# A minibinder against a glycosyltransferase

The starting design is a 72-residue minibinder that lays its sixth strand alongside a strand of the target, a glycosyltransferase. All structures and binding effects here are model predictions, and experiments might show something different.

Target sequence: MPKDTLIIIFAKFPAPGMAKTRLQPAIGLDGASLMAKQLLLHSVEQALATGFSVELCVSPAPKDPCWQTLNLSKSLQWSSQVNDDLGLRMLAASQQALSKFEQLVLIGTDCPSLTSLRIQEAVQQLKQSDTVMIPASDGGYVLLGFKQAQASLFSNIEWSTASVAAVTRQRIAALGWTLALLEPLHDIDEPADLKHLPIGWLEKIGC

Starting design: QRFRRDSDRSVRVEYRDRGEPATVTVRLAPGSAALPRRAWVEGDILVLALADGRRVELAAARRDDIEATVRL

The two are predicted to dock like this:
């Protein structure tokens, strides 16, 4: 079943001053940019290590020369983020991917503890449940997996709030779908989150 | 809330929905990897805590209906 699962990673290019700006007070402008780069590279590495197909859904567009500076694997599939609203971006990417794949796993780049093993465990849940979620401790989610795309999963969600996972869980139930809910993980977005980094990451970026 | 698991492979939760007695029942499909050890309702969601540590959620069924069969 070589085309059963696609992992879609939603990412923005980690340009200085444009990424992880809330970390700047703790690790500086350059530190925040390097952390965003390390988080992106790590997320891509962990997704590829699962052996599933991986698509990187990006802003700016894949043809932008900035992406070549990261020396990313040539096995990646690429797509453009098409809307300013995250929910519309996720819905559009999902609808296109489900024409080719039986199931999807959507992730960002903010969770370094989302390892290849944890992604594989989440995909395994789709054998017995319609959906799977790994919540984020801040009330969002770091992973959402499913076999069908429905607009209600993504519409009218305030993505910057602690209610995201709870609203999504209710939408899944309203669709009549089952959800496997896994243990929460931590995103790295704010200085208080830095304590959740893997050992050695701050040293690696010179902090 | 009151949870009961029937040896005939169903789960029932008796609860109050806005002060009114309510019951949700779901059938368990053959081939489930684990069985629920606890179940409860949160709003419109039936939550099953399985013996293997997993947590599975689905819609709470209408009162007195068996609405779904689920494989766990």
């Amino acid at each position: 079943m070589p085309k059963d699962t696609l992992i879609i990673i939603f990412a923005k290019f980690p340009a200085p001053g444009m990424a992880k700006t809330r970390l700047q007070p703790a690790i500086g402008l350059d530190g925040a940019s390097l952390m965003a780069k390390q988080l992106l590279l790590h997320s891509v590495e962990q997704a590829l290590a699962t052996g599933f197909s991986v698509e990187l859904c990006v802003s700016p567009a894949p043809k932008d020369p900035c992406w070549q500076t990261l020396n990313l694997s040539k096995s990646l599939q690429w797509s453009s983020q098409v809307n300013d609203d995250l929910g519309l971006r996720m819905l559009a990417a999902s609808q296109q991917a489900l024409s080719k794949f039986e199931q999807l796993v959507l992730i960002g780049t903010d969770c370094p503890s989302l390892t290849s093993l944890r992604i594989q465990e989440a995909v395994q849940q789709l054998k017995q449940s319609d959906t799977v979620m790994i919540p984020a401790s801040d009330g969002g989610y770091v992973l959402l997996g499913f076999k069908q795309a429905q607009a209600s999963l993504f519409s009218n969600i305030e993505w910057s709030t602690a209610s995201v996972a709870a609203v999504t869980r209710q939408r899944i139930a309203a669709l009549g779908w089952t959800l496997a809910l896994l243990e929460p993980l931590h995103d790295i977005d704010e200085p208080a989150d830095l304590k959740h980094l893997p050992i050695g990451w701050l040293e690696k970026i010179g902090c | 809330q009151r949870f009961r698991r029937d040896s005939d492979r169903s789960v029932r939760v008796e609860y109050r929905d806005r002060g009114e007695p309510a019951t949700v029942t779901v059938r368990l499909a053959p081939g489930s990897a684990a069985l629920p050890r606890r179940a409860w309702v949160e709003g419109d969601i039936l939550v099953l805590a399985l013996a293997d540590g997993r947590r599975v959620e689905l819609a709470a069924a209408r009162r007195d209906d068996i609405e779904a069969t689920v494989r766990l």

Below, residues numbered up to 72 are the binder's, and those above 100 are the target's. R55 and E57 make backbone hydrogen bonds with L181 and L179. E42 and E57 form salt bridges with R169, although the positively charged R55 is also close by. I45 rests against R169 and Q170, L58 against T178, and A59 against A173, while R54 hydrogen-bonds to Q128. The starting sequence serves as the first working design.

## Strand 6 and its surroundings

The predicted outcome of I45→F/V56→Y/L58→Y/V70→N for target engagement is a large loss. The design has no reliable placement, so its new contacts are unknown. Aromatic rings replace smaller side chains facing R169, S129 and T178, and may crowd the paired strands.

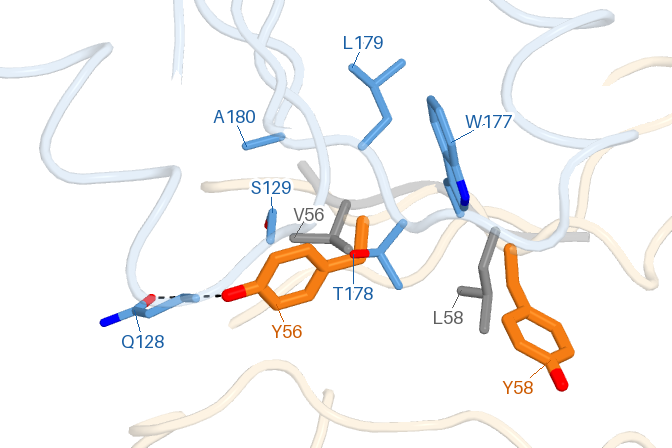
V56→Y and L58→Y near target S129, T178 and L179, with old side chains gray, new ones orange and target residues blue. Here and below, any dashes link polar atoms that lie close in one sampled model; a bond that most other predictions lack is treated as absent in the text.

A33→G/V56→A/E57→D/A59→K is expected to weaken binding greatly. The binding mode becomes uncertain. Aspartate keeps the charge of E57 but may fall short of R169, and lysine puts a long, charged chain where alanine meets A173.

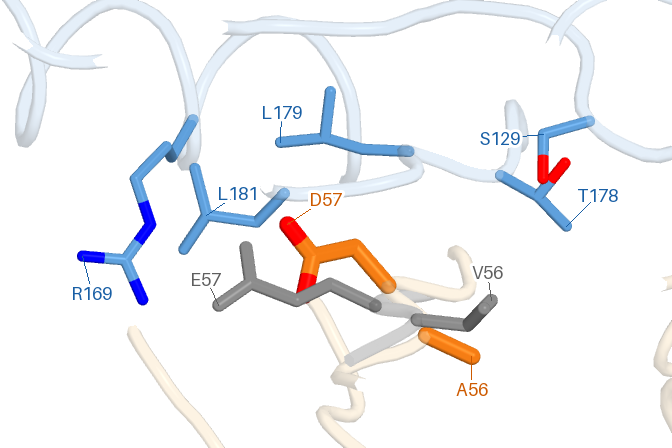
E57→D and V56→A, overlaid on the working design's pose, near target S129, R169 and L179.

Predicted consequence of E42→N/R54→Y/V56→G/A59→G: much weaker binding. No convincing complex emerges. The mutations remove an acidic partner of R169 and the arginine that bonds to Q128, and the glycines could loosen the pairing strand.

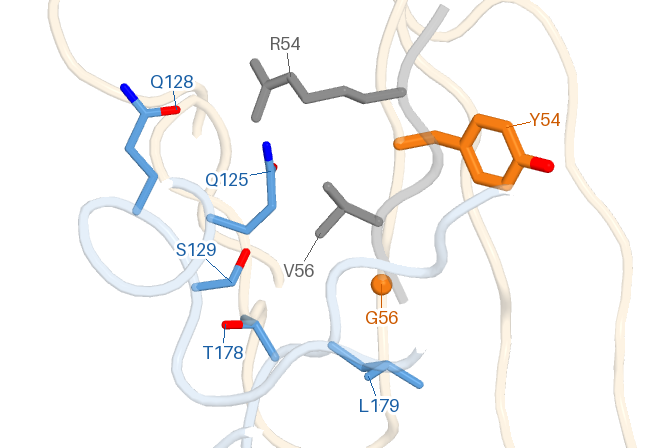
R54→Y and V56→G, overlaid on the working design's pose, near target Q125, Q128 and S129.

For A22→I/V56→H/L58→A/R71→A, the computed outcome is a large loss. Its position on the target is unresolved. In the working design, A22 has no stable contact, V56 and R71 only graze the target, and L58 leans on T178, so no single cause stands out.

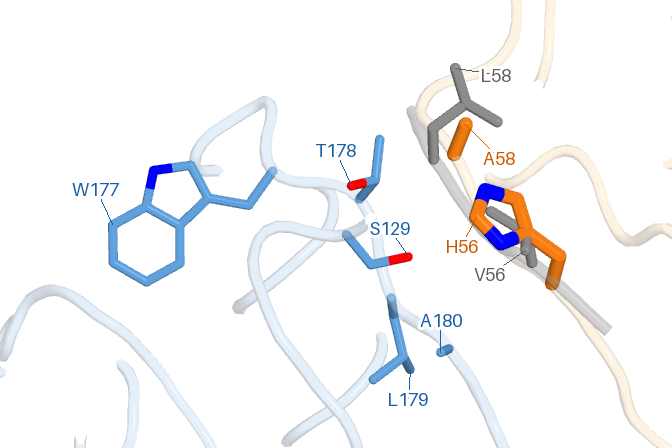
V56→H and L58→A near target S129, W177, T178 and L179.

A33→T/E57→I/V70→N/L72→T is expected to weaken binding sharply. The model cannot place it with confidence. Isoleucine suits a strand but cannot replace the salt bridge from E57 to R169. That is a plausible cause, since the other mutated positions are peripheral.

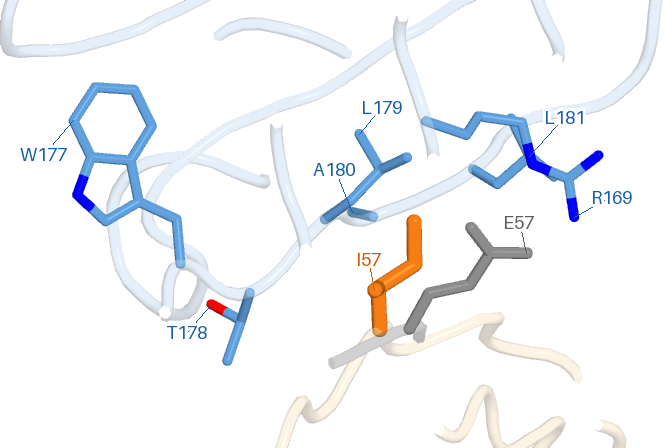
E57→I, overlaid on the working design's pose, near target R169, L179 and L181.

Modelled consequence of V56→H/V70→L: greatly weakened binding. Although both valines make only light contact, around S129, T178 and L179, the variant has no dependable pose. Valine strongly favors strand structure, so a larger, polar histidine at 56 might disturb the pairing.

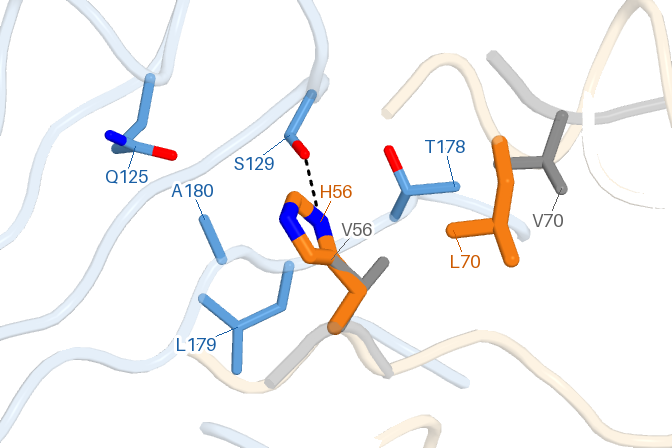
V56→H and V70→L near target S129, T178 and L179.

## Facing the target's L181 and A173

The predicted outcome of R55→S/R71→A is a loss. Serine keeps the backbone bond to L181 and removes the like charge near R169, while position 71 still brushes Q128. R54 moves its hydrogen bond from Q128 to Q125 and settles against L182. Relieving repulsion ought to help, so these contacts don't readily explain the result. The starting sequence remains the working design.

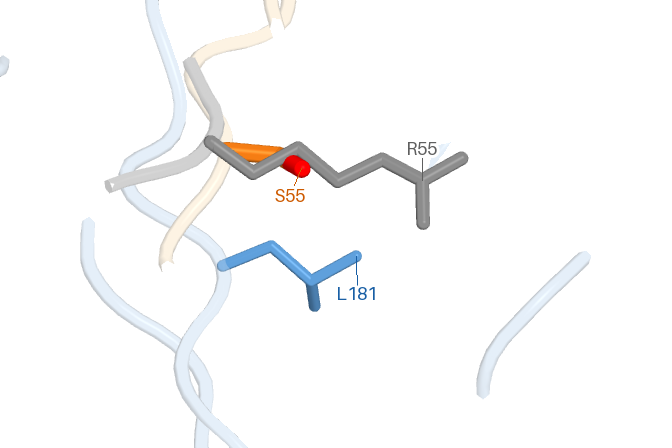
R55→S beside target L181.

A59→P/V70→L is expected to improve binding. Proline retains the contact with A173 and also reaches G176, while leucine, like valine, only skims T178. The ring plausibly fits the end of the target's helix and stiffens the binder's backbone, though neither mutation is tested alone. Both enter the working design. Since L70 is acceptable here, suspicion for the V56→H/V70→L result falls on the histidine.

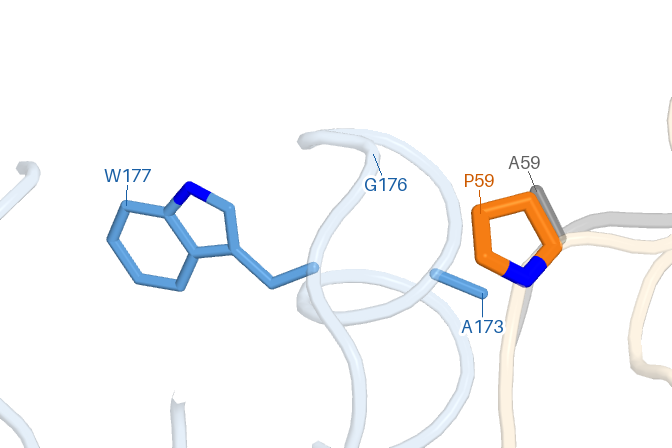
A59→P near target A173, G176 and W177.

Predicted consequence of A34→P/R55→S/L58→A/E67→P: much stronger binding. S55 preserves the backbone bond to L181, and position 58 lightly touches W177 and T178 both before and after. Elsewhere, R54 gains contact with L182, and E57 lies more closely against R169.

Smaller side chains may let the strands settle together, while the prolines, which have no lasting target contact, may stiffen loops. R55→S and L58→A each also appear in an earlier losing design, so their effects may depend on the accompanying mutations. All four carry forward into the working design.

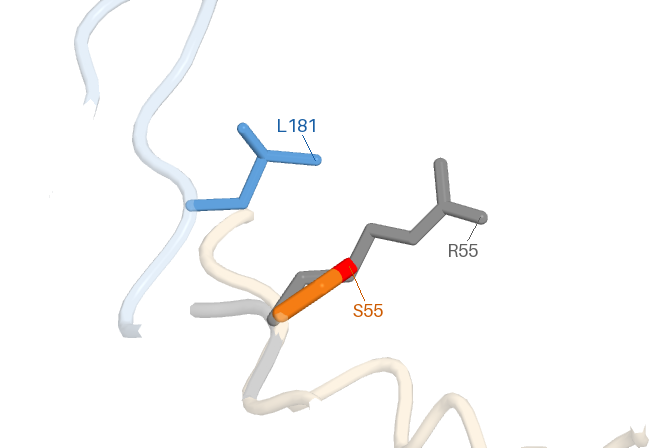
R55→S beside target L181.

## The R169 patch and the Q128 flank

The computed outcome of V47→E/S55→G/V56→I/R71→Q is a large loss. No trustworthy pose remains. A glutamate near R169 looks attractive, but it could crowd the acids already there. Glycine may loosen the backbone that bonds to L181, and glutamine shortens a side chain that now lies against Q128.

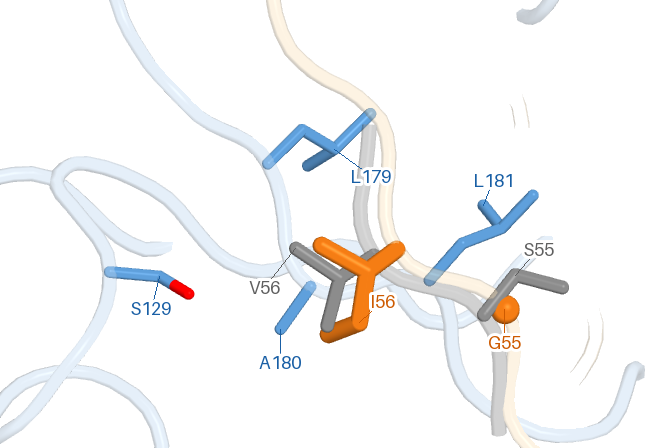
S55→G and V56→I near target S129, L179, A180 and L181.

E42→D/E57→H/P59→G/L70→F is expected to weaken binding substantially. Its placement is uncertain. One acidic partner of R169 is shortened and the other replaced, while glycine gives up the ring that meets A173 and G176. Any of these could contribute.

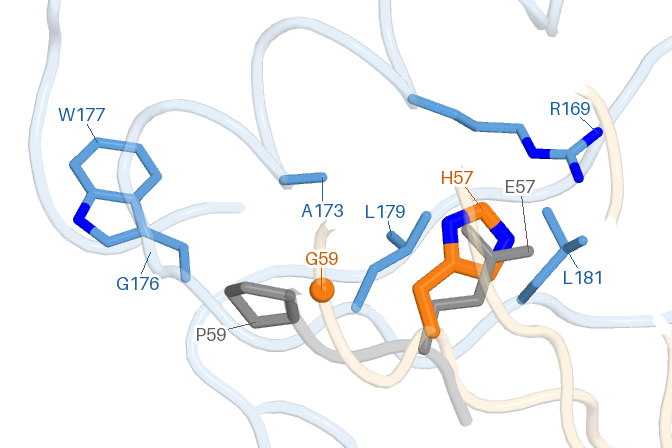
E57→H and P59→G near target R169, A173, G176 and L179.

Modelled consequence of V56→H/T69→A: much weaker binding. Histidine gains contact with A180, and A69 grazes Q128, D130 and T178. However, R54 loses its hydrogen bond to Q125, and R71 no longer rests on Q128. The new contacts seem to come at the expense of more useful ones.

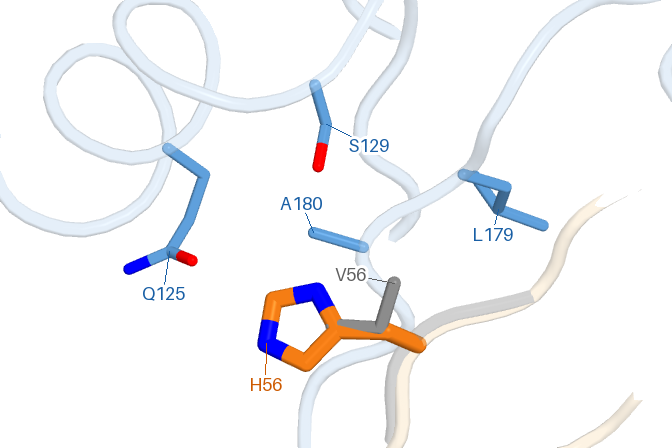
V56→H near target Q125, S129, L179 and A180.

For E42→D/R54→V/E57→R/R71→I, the predicted outcome is a large loss. The complex is poorly defined. Arginine at 57 would face R169 with a like charge, and valine at 54 cannot offer Q125 a side-chain hydrogen bond.

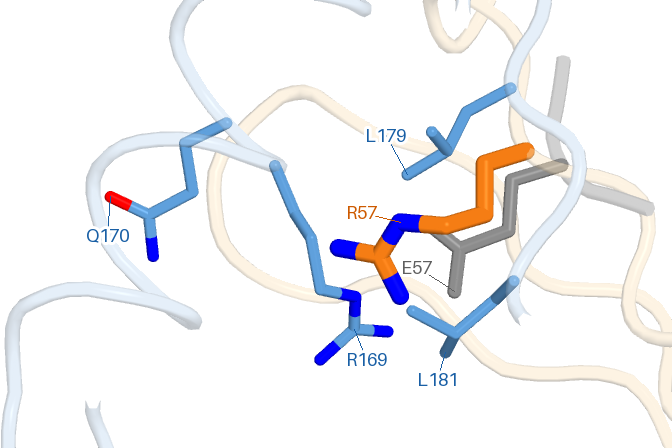
E57→R, overlaid on the working design's pose, near target R169, Q170 and L179.

D65→A/R71→A is expected to weaken binding markedly. Position 65 has no persistent target contact either way, and alanine at 71 still sits against Q128. The contacts don't explain the drop, though these charged residues might help organize the binder's own loop.

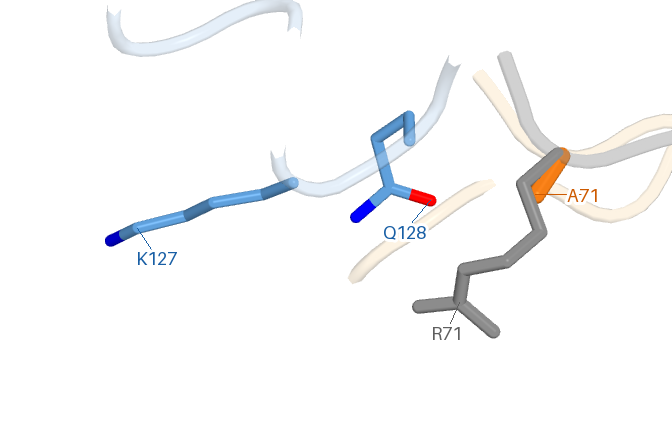
R71→A near target K127 and Q128.

Computed consequence of I45→P/R54→I/P59→G/R71→I: greatly weakened binding. No pose is well supported. Proline at 45 removes a backbone NH within a strand and replaces the isoleucine covering R169 and Q170. The side chains meeting Q125, A173 and Q128 change too, so the cause cannot be narrowed down.

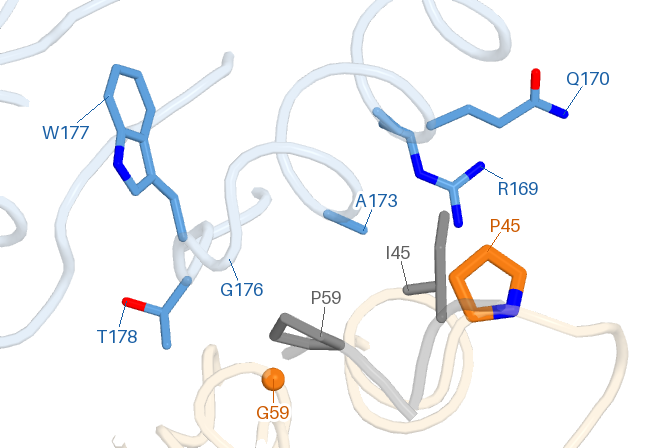
I45→P and P59→G, overlaid on the working design's pose, near target R169, Q170, A173 and G176.

## Along the paired strands

The predicted outcome of S55→R/A58→L is a large loss. Restoring these original residues, with P34 and P67 still present, leaves no reliable binding mode. At least one of S55 and A58 therefore appears important in this background, perhaps by limiting bulk beside the target strand or positive charge near R169.

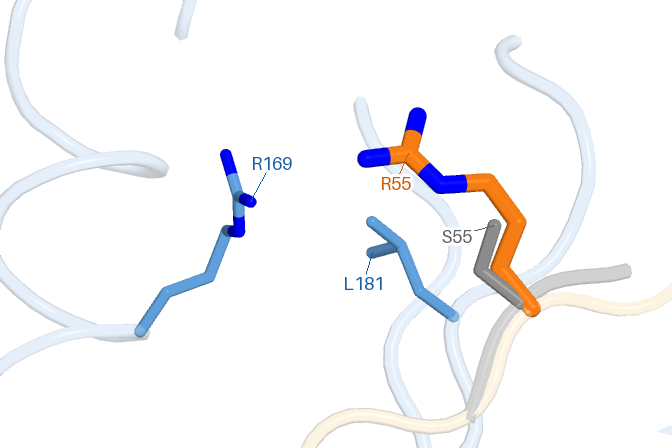
S55→R near target R169 and L181.

V56→H/R71→A is expected to weaken binding considerably. Histidine adds glancing contacts with Q125 and A180 to those with S129 and L179, while position 71 keeps only a faint touch on Q128. A wider spread of light contacts apparently does not make up for what valine and arginine provide.

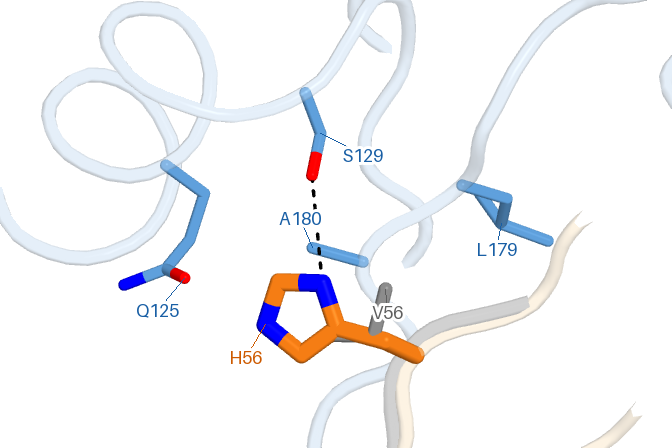
V56→H near target Q125, S129, L179 and A180.

## What the target wants from a binder

The best design overall carries A34→P/R55→S/L58→A/A59→P/E67→P/V70→L. It has a confidently modelled interface and is predicted to bind much better than the start.

Final design: QRFRRDSDRSVRVEYRDRGEPATVTVRLAPGSAPLPRRAWVEGDILVLALADGRSVEAPAARRDDIPATLRL

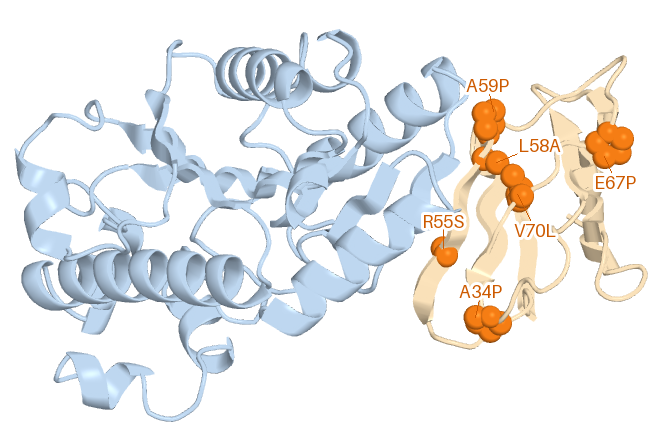
The whole final complex, with the target pale blue, the binder pale orange and side chains that differ from the start as orange spheres.

The predictions favor a binder strand that pairs with the target's L179 and L181 through the backbone at positions 57 and 55. Around R169, they favor glutamates at 42 and 57, with the hydrophobic I45 alongside. At one end of the strand, a compact proline at 59 meets A173 and G176. On the other flank, long polar side chains suit the target's glutamines, with R54 reaching Q125 and L182, and R71 lying against Q128.

Small residues at 55 and 58 are favored as a pair, at least alongside the loop prolines. Valine is the safest choice at 56 despite its light contact, since every design replacing it, whether with something larger or smaller, is predicted to bind much worse. Every design replacing R71 also loses ground.

The predictions argue against shortening, neutralizing or reversing the acids facing R169, and against glycine or added aromatic bulk in the pairing strand. Because every design changes several residues at once, these preferences are inferred from combinations and are not established for single mutations.